# Tuning a minibinder against a KTSC domain-containing protein

The target is a KTSC domain-containing protein from Pseudomonadota.

Target sequence: MATVEKSRWQAATELLSREIHGQPARLEVASLRIGDQIEAEWSPLRGITYDPKDDLFEFQFEDVDHLVRHPRTFAVREREGLADSLAVVDDEGAEHIVQFREPFPLPPTPV

Starting binder: RPPPASRREPVGVRVTPLSARETEYVWATRGAEGWFFLVTVLVRRRPSGSPRRRVEIFAADAADVARLNPVTPAIRARLREIREIQVR

Predicted starting complex, target first:
Amino acid sequence: MATVEKSRWQAATELLSREIHGQPARLEVASLRIGDQIEAEWSPLRGITYDPKDDLFEFQFEDVDHLVRHPRTFAVREREGLADSLAVVDDEGAEHIVQFREPFPLPPTPV
Amino acid sequence: RPPPASRREPVGVRVTPLSARETEYVWATRGAEGWFFLVTVLVRRRPSGSPRRRVEIFAADAADVARLNPVTPAIRARLREIREIQVR
């Protein structure tokens, strides 16, 4: 997992959304304390956003927005040069994990 | 214990009408010993198209769940309908 600095979350989510393209994605909420729960299973993911004003991370599925308030970390997993998943850790320590059906090359990160 | 990809049954619920077009559903599903997932879904009815849903998930303990109402058959059917829209 490659973590993204919080100051770059808004820009990073904007760039990643262009690669996501509404592809199918799986969303899982996982915690060592509480266990795991599948929240979306290969549903079209329109995009992701981070709103710094509200400190709010959103996974925007077709008819459902999945919200994470006050997220602590945001990271992208790369395998063989392709982003295949991402994770956001909330302020309770639970991990919100998206898996992509169609892994994609990471876009250039604005520095 | 790590759960499979399937969903768990709700064990408590609260339904709060917020406006003419917006209703909040809160329900709990069992997690690890003594813990629950607390699922909050804000359902906004639109003039046309499918209702919009905003989902937020929290950790809850047994005391939090004790404040919820029992899940009746009618509410269980409604929750299943809400959850079914999320799975395609």

All structures and binding effects here are inferred by computation rather than observed in experiments.

## The paired strand and the target's I34 loop

The first candidate is E56Y, on binder strand 4, where the glutamate lies against target L67 and R69 and forms a salt bridge with the latter. Owing to E56Y, the complex is predicted to weaken sharply. The variant has no reliable docked position, so its new contacts are unknown, but a neutral, bulky ring is probably a poor substitute for an acid beside target R69. The starting design remains the current lead.

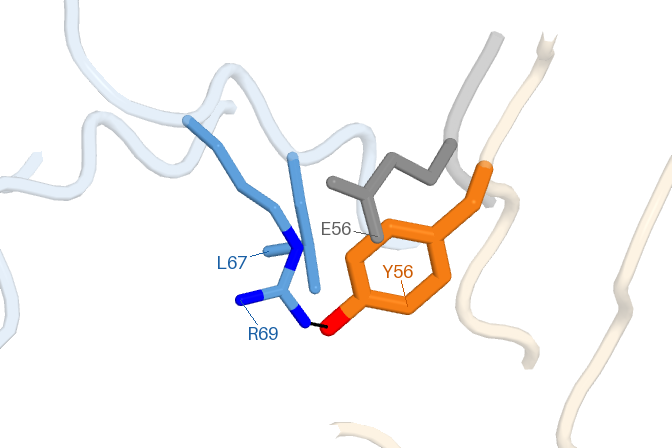
Binder swap E56Y beside target L67 and R69, with the old side chain in gray, the new one in orange and target residues in blue. Here and below, any dashes link polar atoms that lie close in one sampled model; only those that persist from model to model count as bonds in the text.

Next is A32P on strand 2. The binder's alanine touches target I34 and shares a backbone hydrogen bond with it. Against the current lead, the A32P variant loses heavily on predicted affinity and is dropped. No convincing complex emerges. Proline lacks an amide hydrogen and restricts the backbone, which may spoil the fit of this strand against the target loop.

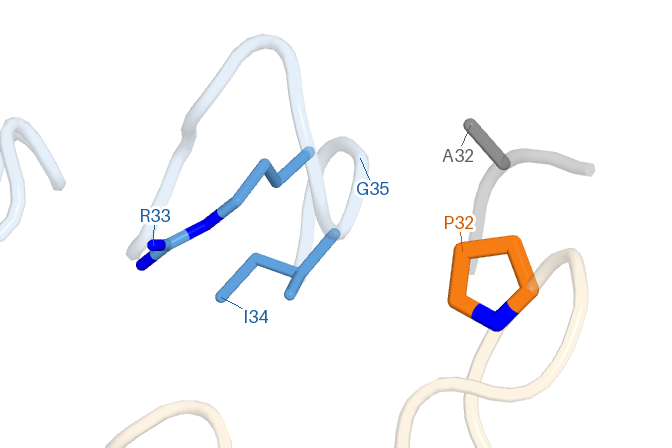
Binder swap A32P with target R33, I34 and G35.

R52Y replaces a strand 4 arginine that forms a salt bridge with target D65 and a hydrogen bond to the backbone of target E62, while sitting near the like charge of target R46. R52Y likely disfavors complex formation, and it is not kept. Its placement is uncertain, but losing the pairing with target D65 plausibly costs more than relieving the repulsion gains.

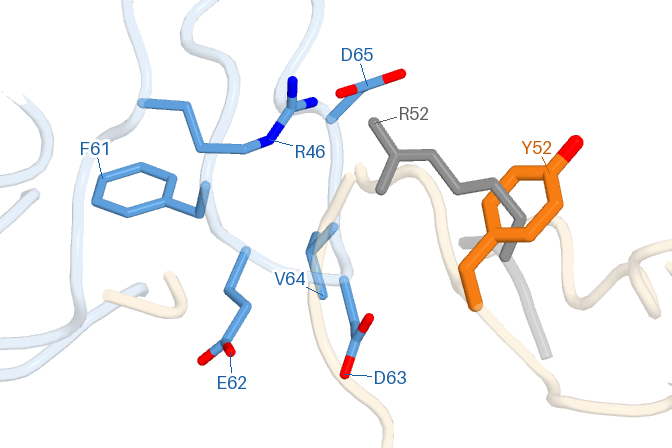
Binder swap R52Y, overlaid on the earlier design's pose, with target R46, E62 and D65.

One position along comes R53L. Binder R53 pairs its backbone with target D63 and D65 and rests against target V64. Here R53L raises predicted binding by a wide margin and becomes the current lead. Leucine keeps those same contacts, while binder R52 gains contact with target D63 and a hydrogen bond to the backbone of target F61. A nonpolar side chain probably suits target V64 better than a flexible, charged one, and it may help settle its neighbor too.

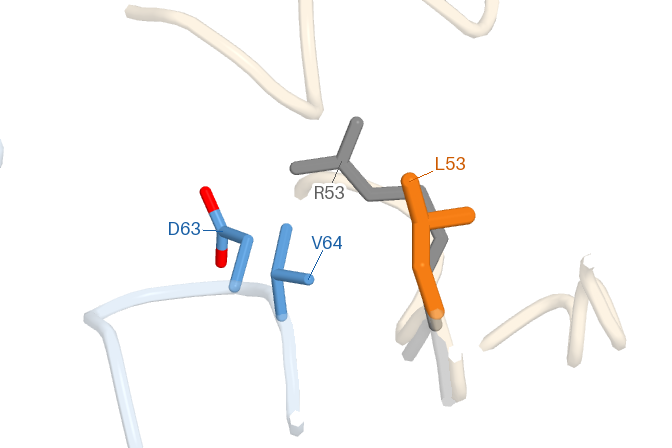
Binder swap R53L with target D63 and V64.

In this new background, R52H removes an arginine that bonds to the backbone of target F61 and E62, lies along D63 and V64, and pairs with the charge of D65. R52H may render the binder far less potent at binding the target than the current lead, so the arginine stays. The prediction offers no trustworthy bound arrangement. Histidine is shorter and mostly neutral, and presumably cannot serve both the carbonyls and the acid.

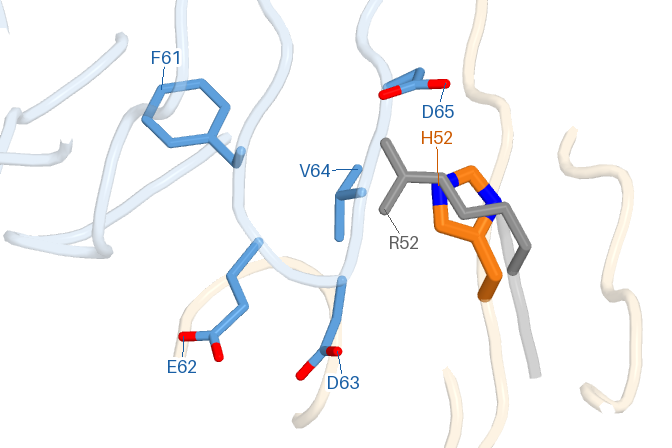
Binder swap R52H beside the target stretch from F61 to D65.

R52V exchanges that same arginine, with its contacts from target F61 to D65, for a small branched residue. The R52V variant is predicted to bind the target much worse and is set aside. It cannot be placed with confidence either. Valine generally suits strands, so the likelier problem is the loss of reach, charge and hydrogen bond donors.

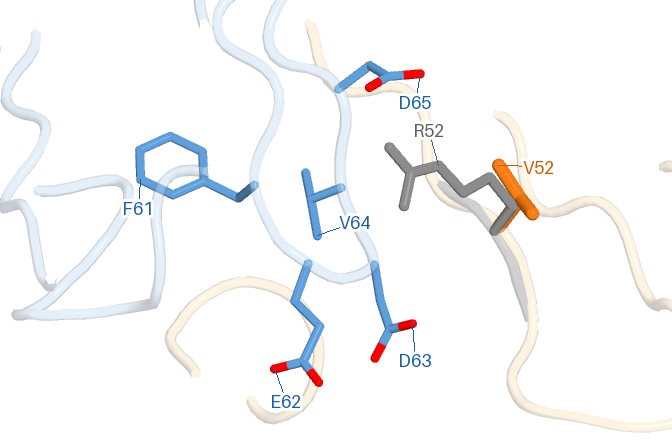
Binder swap R52V, superimposed on the earlier design's pose, with target F61 through D65.

## The target surface from R33 to E39

V39R+P51E+R88T changes three separate places. Binder V39 on strand 3 only grazes target Q37, P51 on strand 4 brushes target D63, and the terminal R88 makes a backbone hydrogen bond to target S43. Owing to these swaps, the modelled complex strengthens, and all three pass into the current lead.

The new R39 forms a salt bridge with target E39. Binder E51 still hardly reaches target D63, T88 has no consistent partner, and binder A5 loses its contact with target Q37. The added charge pair is the most plausible source of the gain, although this candidate cannot separate the three swaps.

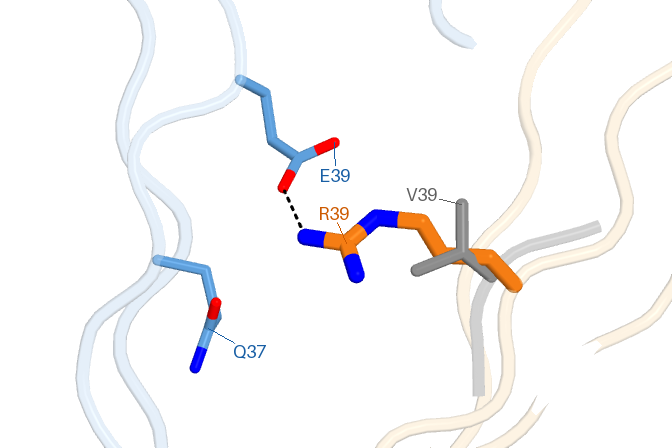
Binder swap V39R with target Q37 and E39.

R39L then changes that arginine alone, replacing the partner of target E39 with a hydrophobic residue. Against the current lead, the R39L variant loses badly on computed affinity, so R39 is retained. No dependable binding mode appears. This supports the idea that the salt bridge matters, though leucine is not a return to the original valine.

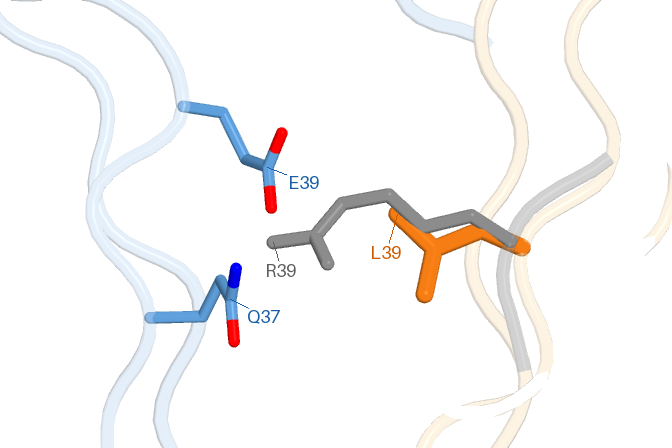
Binder swap R39L with target Q37 and E39.

A32G trims a strand 2 alanine that, in the current lead, only skims target R33 and I34. A32G likely leaves complex formation essentially unaffected, and it is not carried forward. The glycine makes a backbone hydrogen bond with target R33, and binder I57 picks up contact with target V29. Extra flexibility may offset those gains. Taken with A32P, this suggests that backbone geometry matters more here than the methyl group.

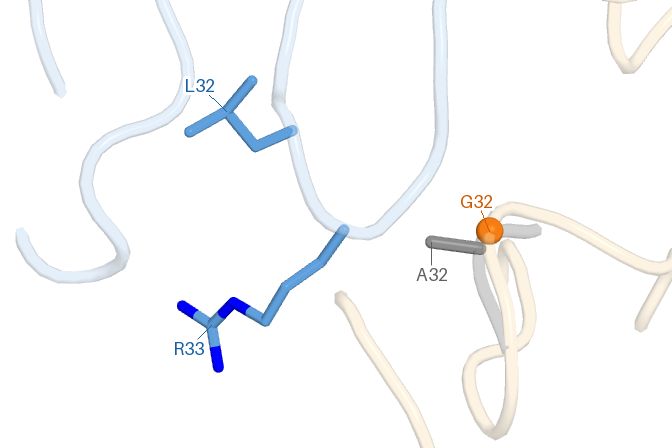
Binder swap A32G with target L32 and R33.

A59I enlarges a strand 4 residue that sits against target I34 and hydrogen bonds through its backbone to target E92. Here A59I lowers expected binding steeply, and the alanine stays. With no credible complex to inspect, crowding is only an inference: a branched side chain may not fit beside target I34 while the backbone stays within reach of E92.

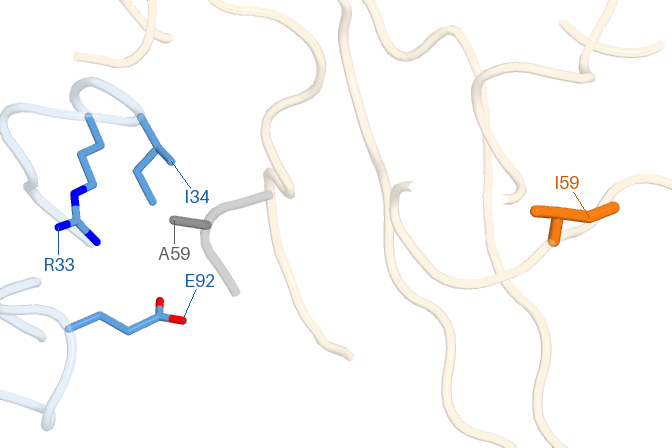
Binder swap A59I, laid over the earlier design's pose, with target R33, I34 and E92.

F37A removes a strand 3 aromatic ring that leans on target I34 and Q37. In the prediction, F37A makes the binder more potent at binding the target, and this candidate becomes the current lead. Alanine still touches both residues. Binder R39 gains a hydrogen bond to target Q37, and binder I57 shifts from target E39 and H66 onto V29 and I34. Removing the ring may give these neighbors room to find better partners, including a more hydrophobic seat for the isoleucine.

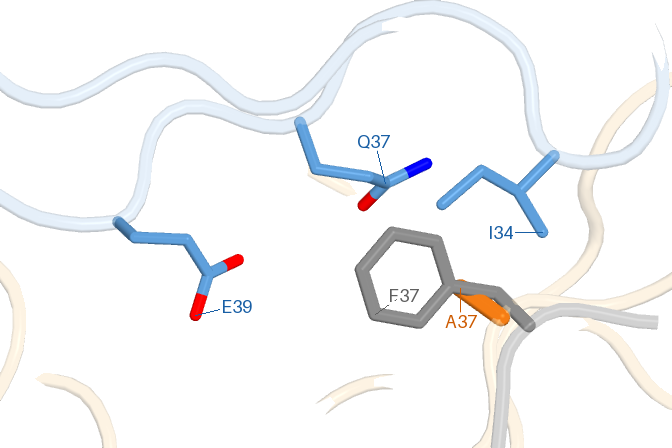
Binder swap F37A with target I34, Q37 and E39.

## Strand 4 and the acidic patches around it

L53A+E56D+I57V shortens three binder side chains. L53 covers target V64, E56 meets target L67 and R69, and I57 sits among target V29, I34 and Q37. This variant is expected to bind the target far worse, and the current lead stands.

Binder A53 keeps the backbone pairing but loses target V64, while V57 makes only glancing contact with target I34, E39 and H66. Binder D56 still touches target L67 and holds the salt bridge to R69, and binder I85 gains contact with target D63. Lost hydrophobic packing is the likely cost, but no single swap can be blamed.

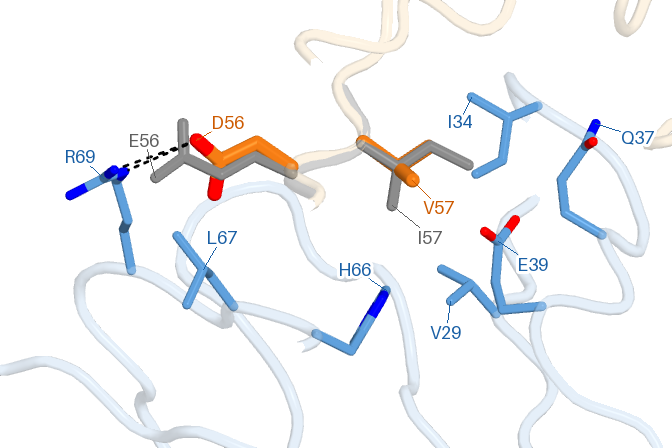
Binder swaps I57V and E56D with target residues including V29, I34, L67 and R69.

F58R alters a strand 4 phenylalanine that has only marginal contact with target I34 and E92. Owing to F58R, the predicted complex strengthens, and the swap joins the current lead. The arginine forms salt bridges with target D91 and E92 and lies along E92. A long, positive side chain appears to make use of an acidic loop that the ring left largely unengaged.

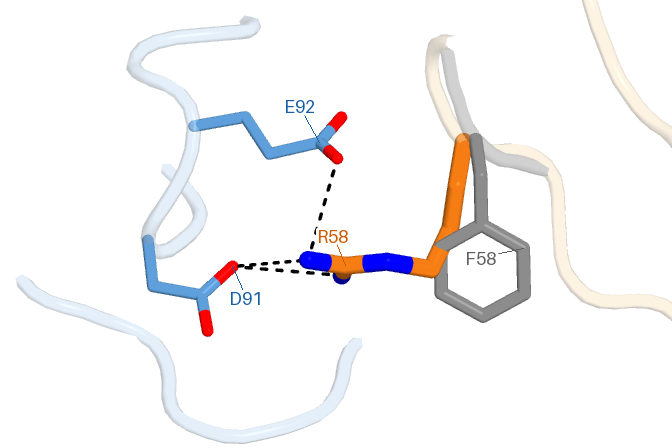
Binder swap F58R with target D91 and E92.

R52L puts leucine in place of the binder arginine, whose steady contact is now its salt bridge to target D65. Against the current lead, the R52L variant falls far behind on predicted affinity and is discarded. It yields no well-defined complex. Leucine, tyrosine, histidine and valine differ widely in shape, so their shared lack of a full positive charge is the simplest explanation.

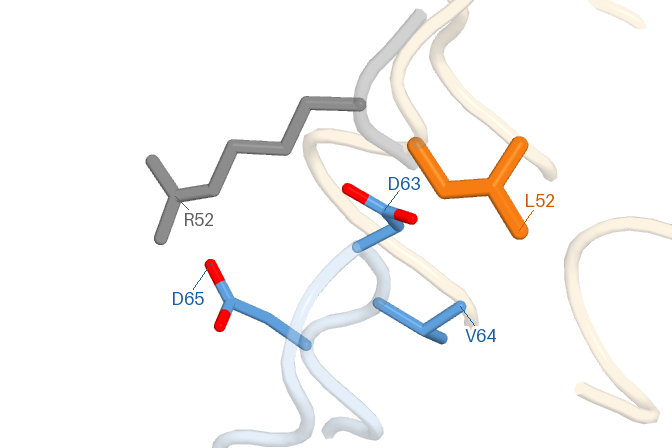
Binder swap R52L, placed on the earlier design's pose, with target D63, V64 and D65.

## The binder's C-terminus and the target strand around E41

T88I changes the binder's terminal residue, which lightly brushes target S43. T88I likely makes no real difference to complex formation, so the threonine stays. Isoleucine only grazes target E41, and binder Q86 gains contact with target V64. This position probably lies too far out on the rim for its side chain to count for much.

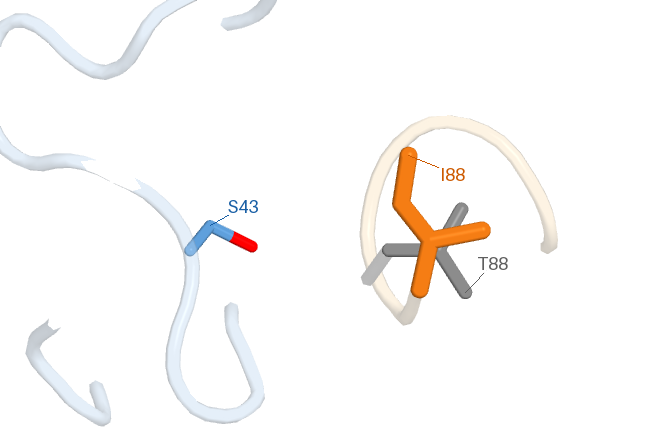
Binder swap T88I with target S43.

E56D+R58G+V87L spans strand 4 and helix 2. Binder E56 pairs with target R69, and R58 with target D91 and E92, while V87 rests on target I38 and E39 and shares a backbone hydrogen bond with E41. Here the combination keeps predicted binding about steady, and the current lead is unchanged.

Binder D56 preserves its salt bridge, but G58 gives up the arginine's charge pairs. L87 still contacts target I38 and E39 without the backbone bond, and binder A5 now touches target G35. These contacts do not readily explain a tie, and one swap may be masking the cost of another.

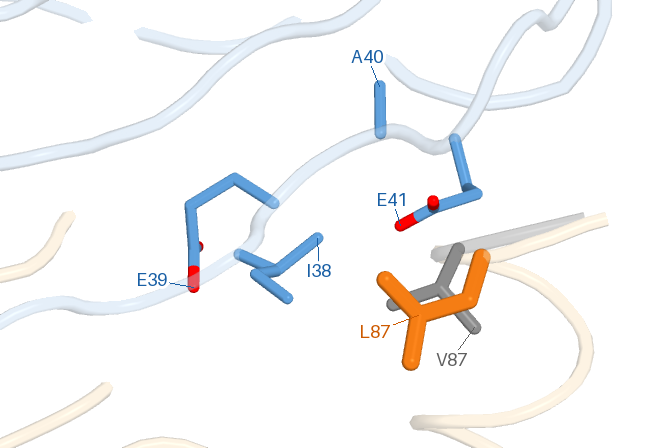
Binder swap V87L with target I38, E39, A40 and E41.

## The interface as a whole

The best design in the series carries F37A+V39R+P51E+R53L+F58R+R88T. It has a confidently modelled interface and is predicted to bind far better than the starting design.

Final binder: RPPPASRREPVGVRVTPLSARETEYVWATRGAEGWFALRTVLVRRRPSGSERLRVEIRAADAADVARLNPVTPAIRARLREIREIQVT

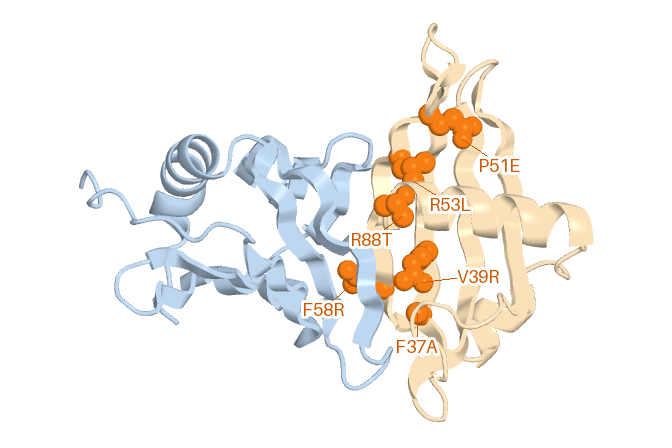
The whole final complex, with the target in pale blue, the binder in pale orange and side chains that differ from the start as orange spheres.

The predictions favor a binder whose strand 4 pairs, through the backbone of positions 53 and 55, with target D63, D65 and L67. Hydrophobic side chains appear to support that pairing: leucine at 53 against target V64 and, on less direct evidence, isoleucine at 57 against target V29 and I34. Near target I34, alanine is favored over the larger residues compared at binder positions 37 and 59.

Around this core, the predictions favor complementary charges. That means arginine at binder position 52 for target D65, arginine at 39 for target E39, and an acid at 56 for target R69. Arginine at 58, facing target D91 and E92, improves on phenylalanine, though one combination does about as well without it. Binder position 88 looks tolerant.

The changes they disfavor in the binder are replacing R52 or R39 with an uncharged residue, proline at 32, tyrosine at 56, isoleucine at 59, and shortening positions 53, 56 and 57 together.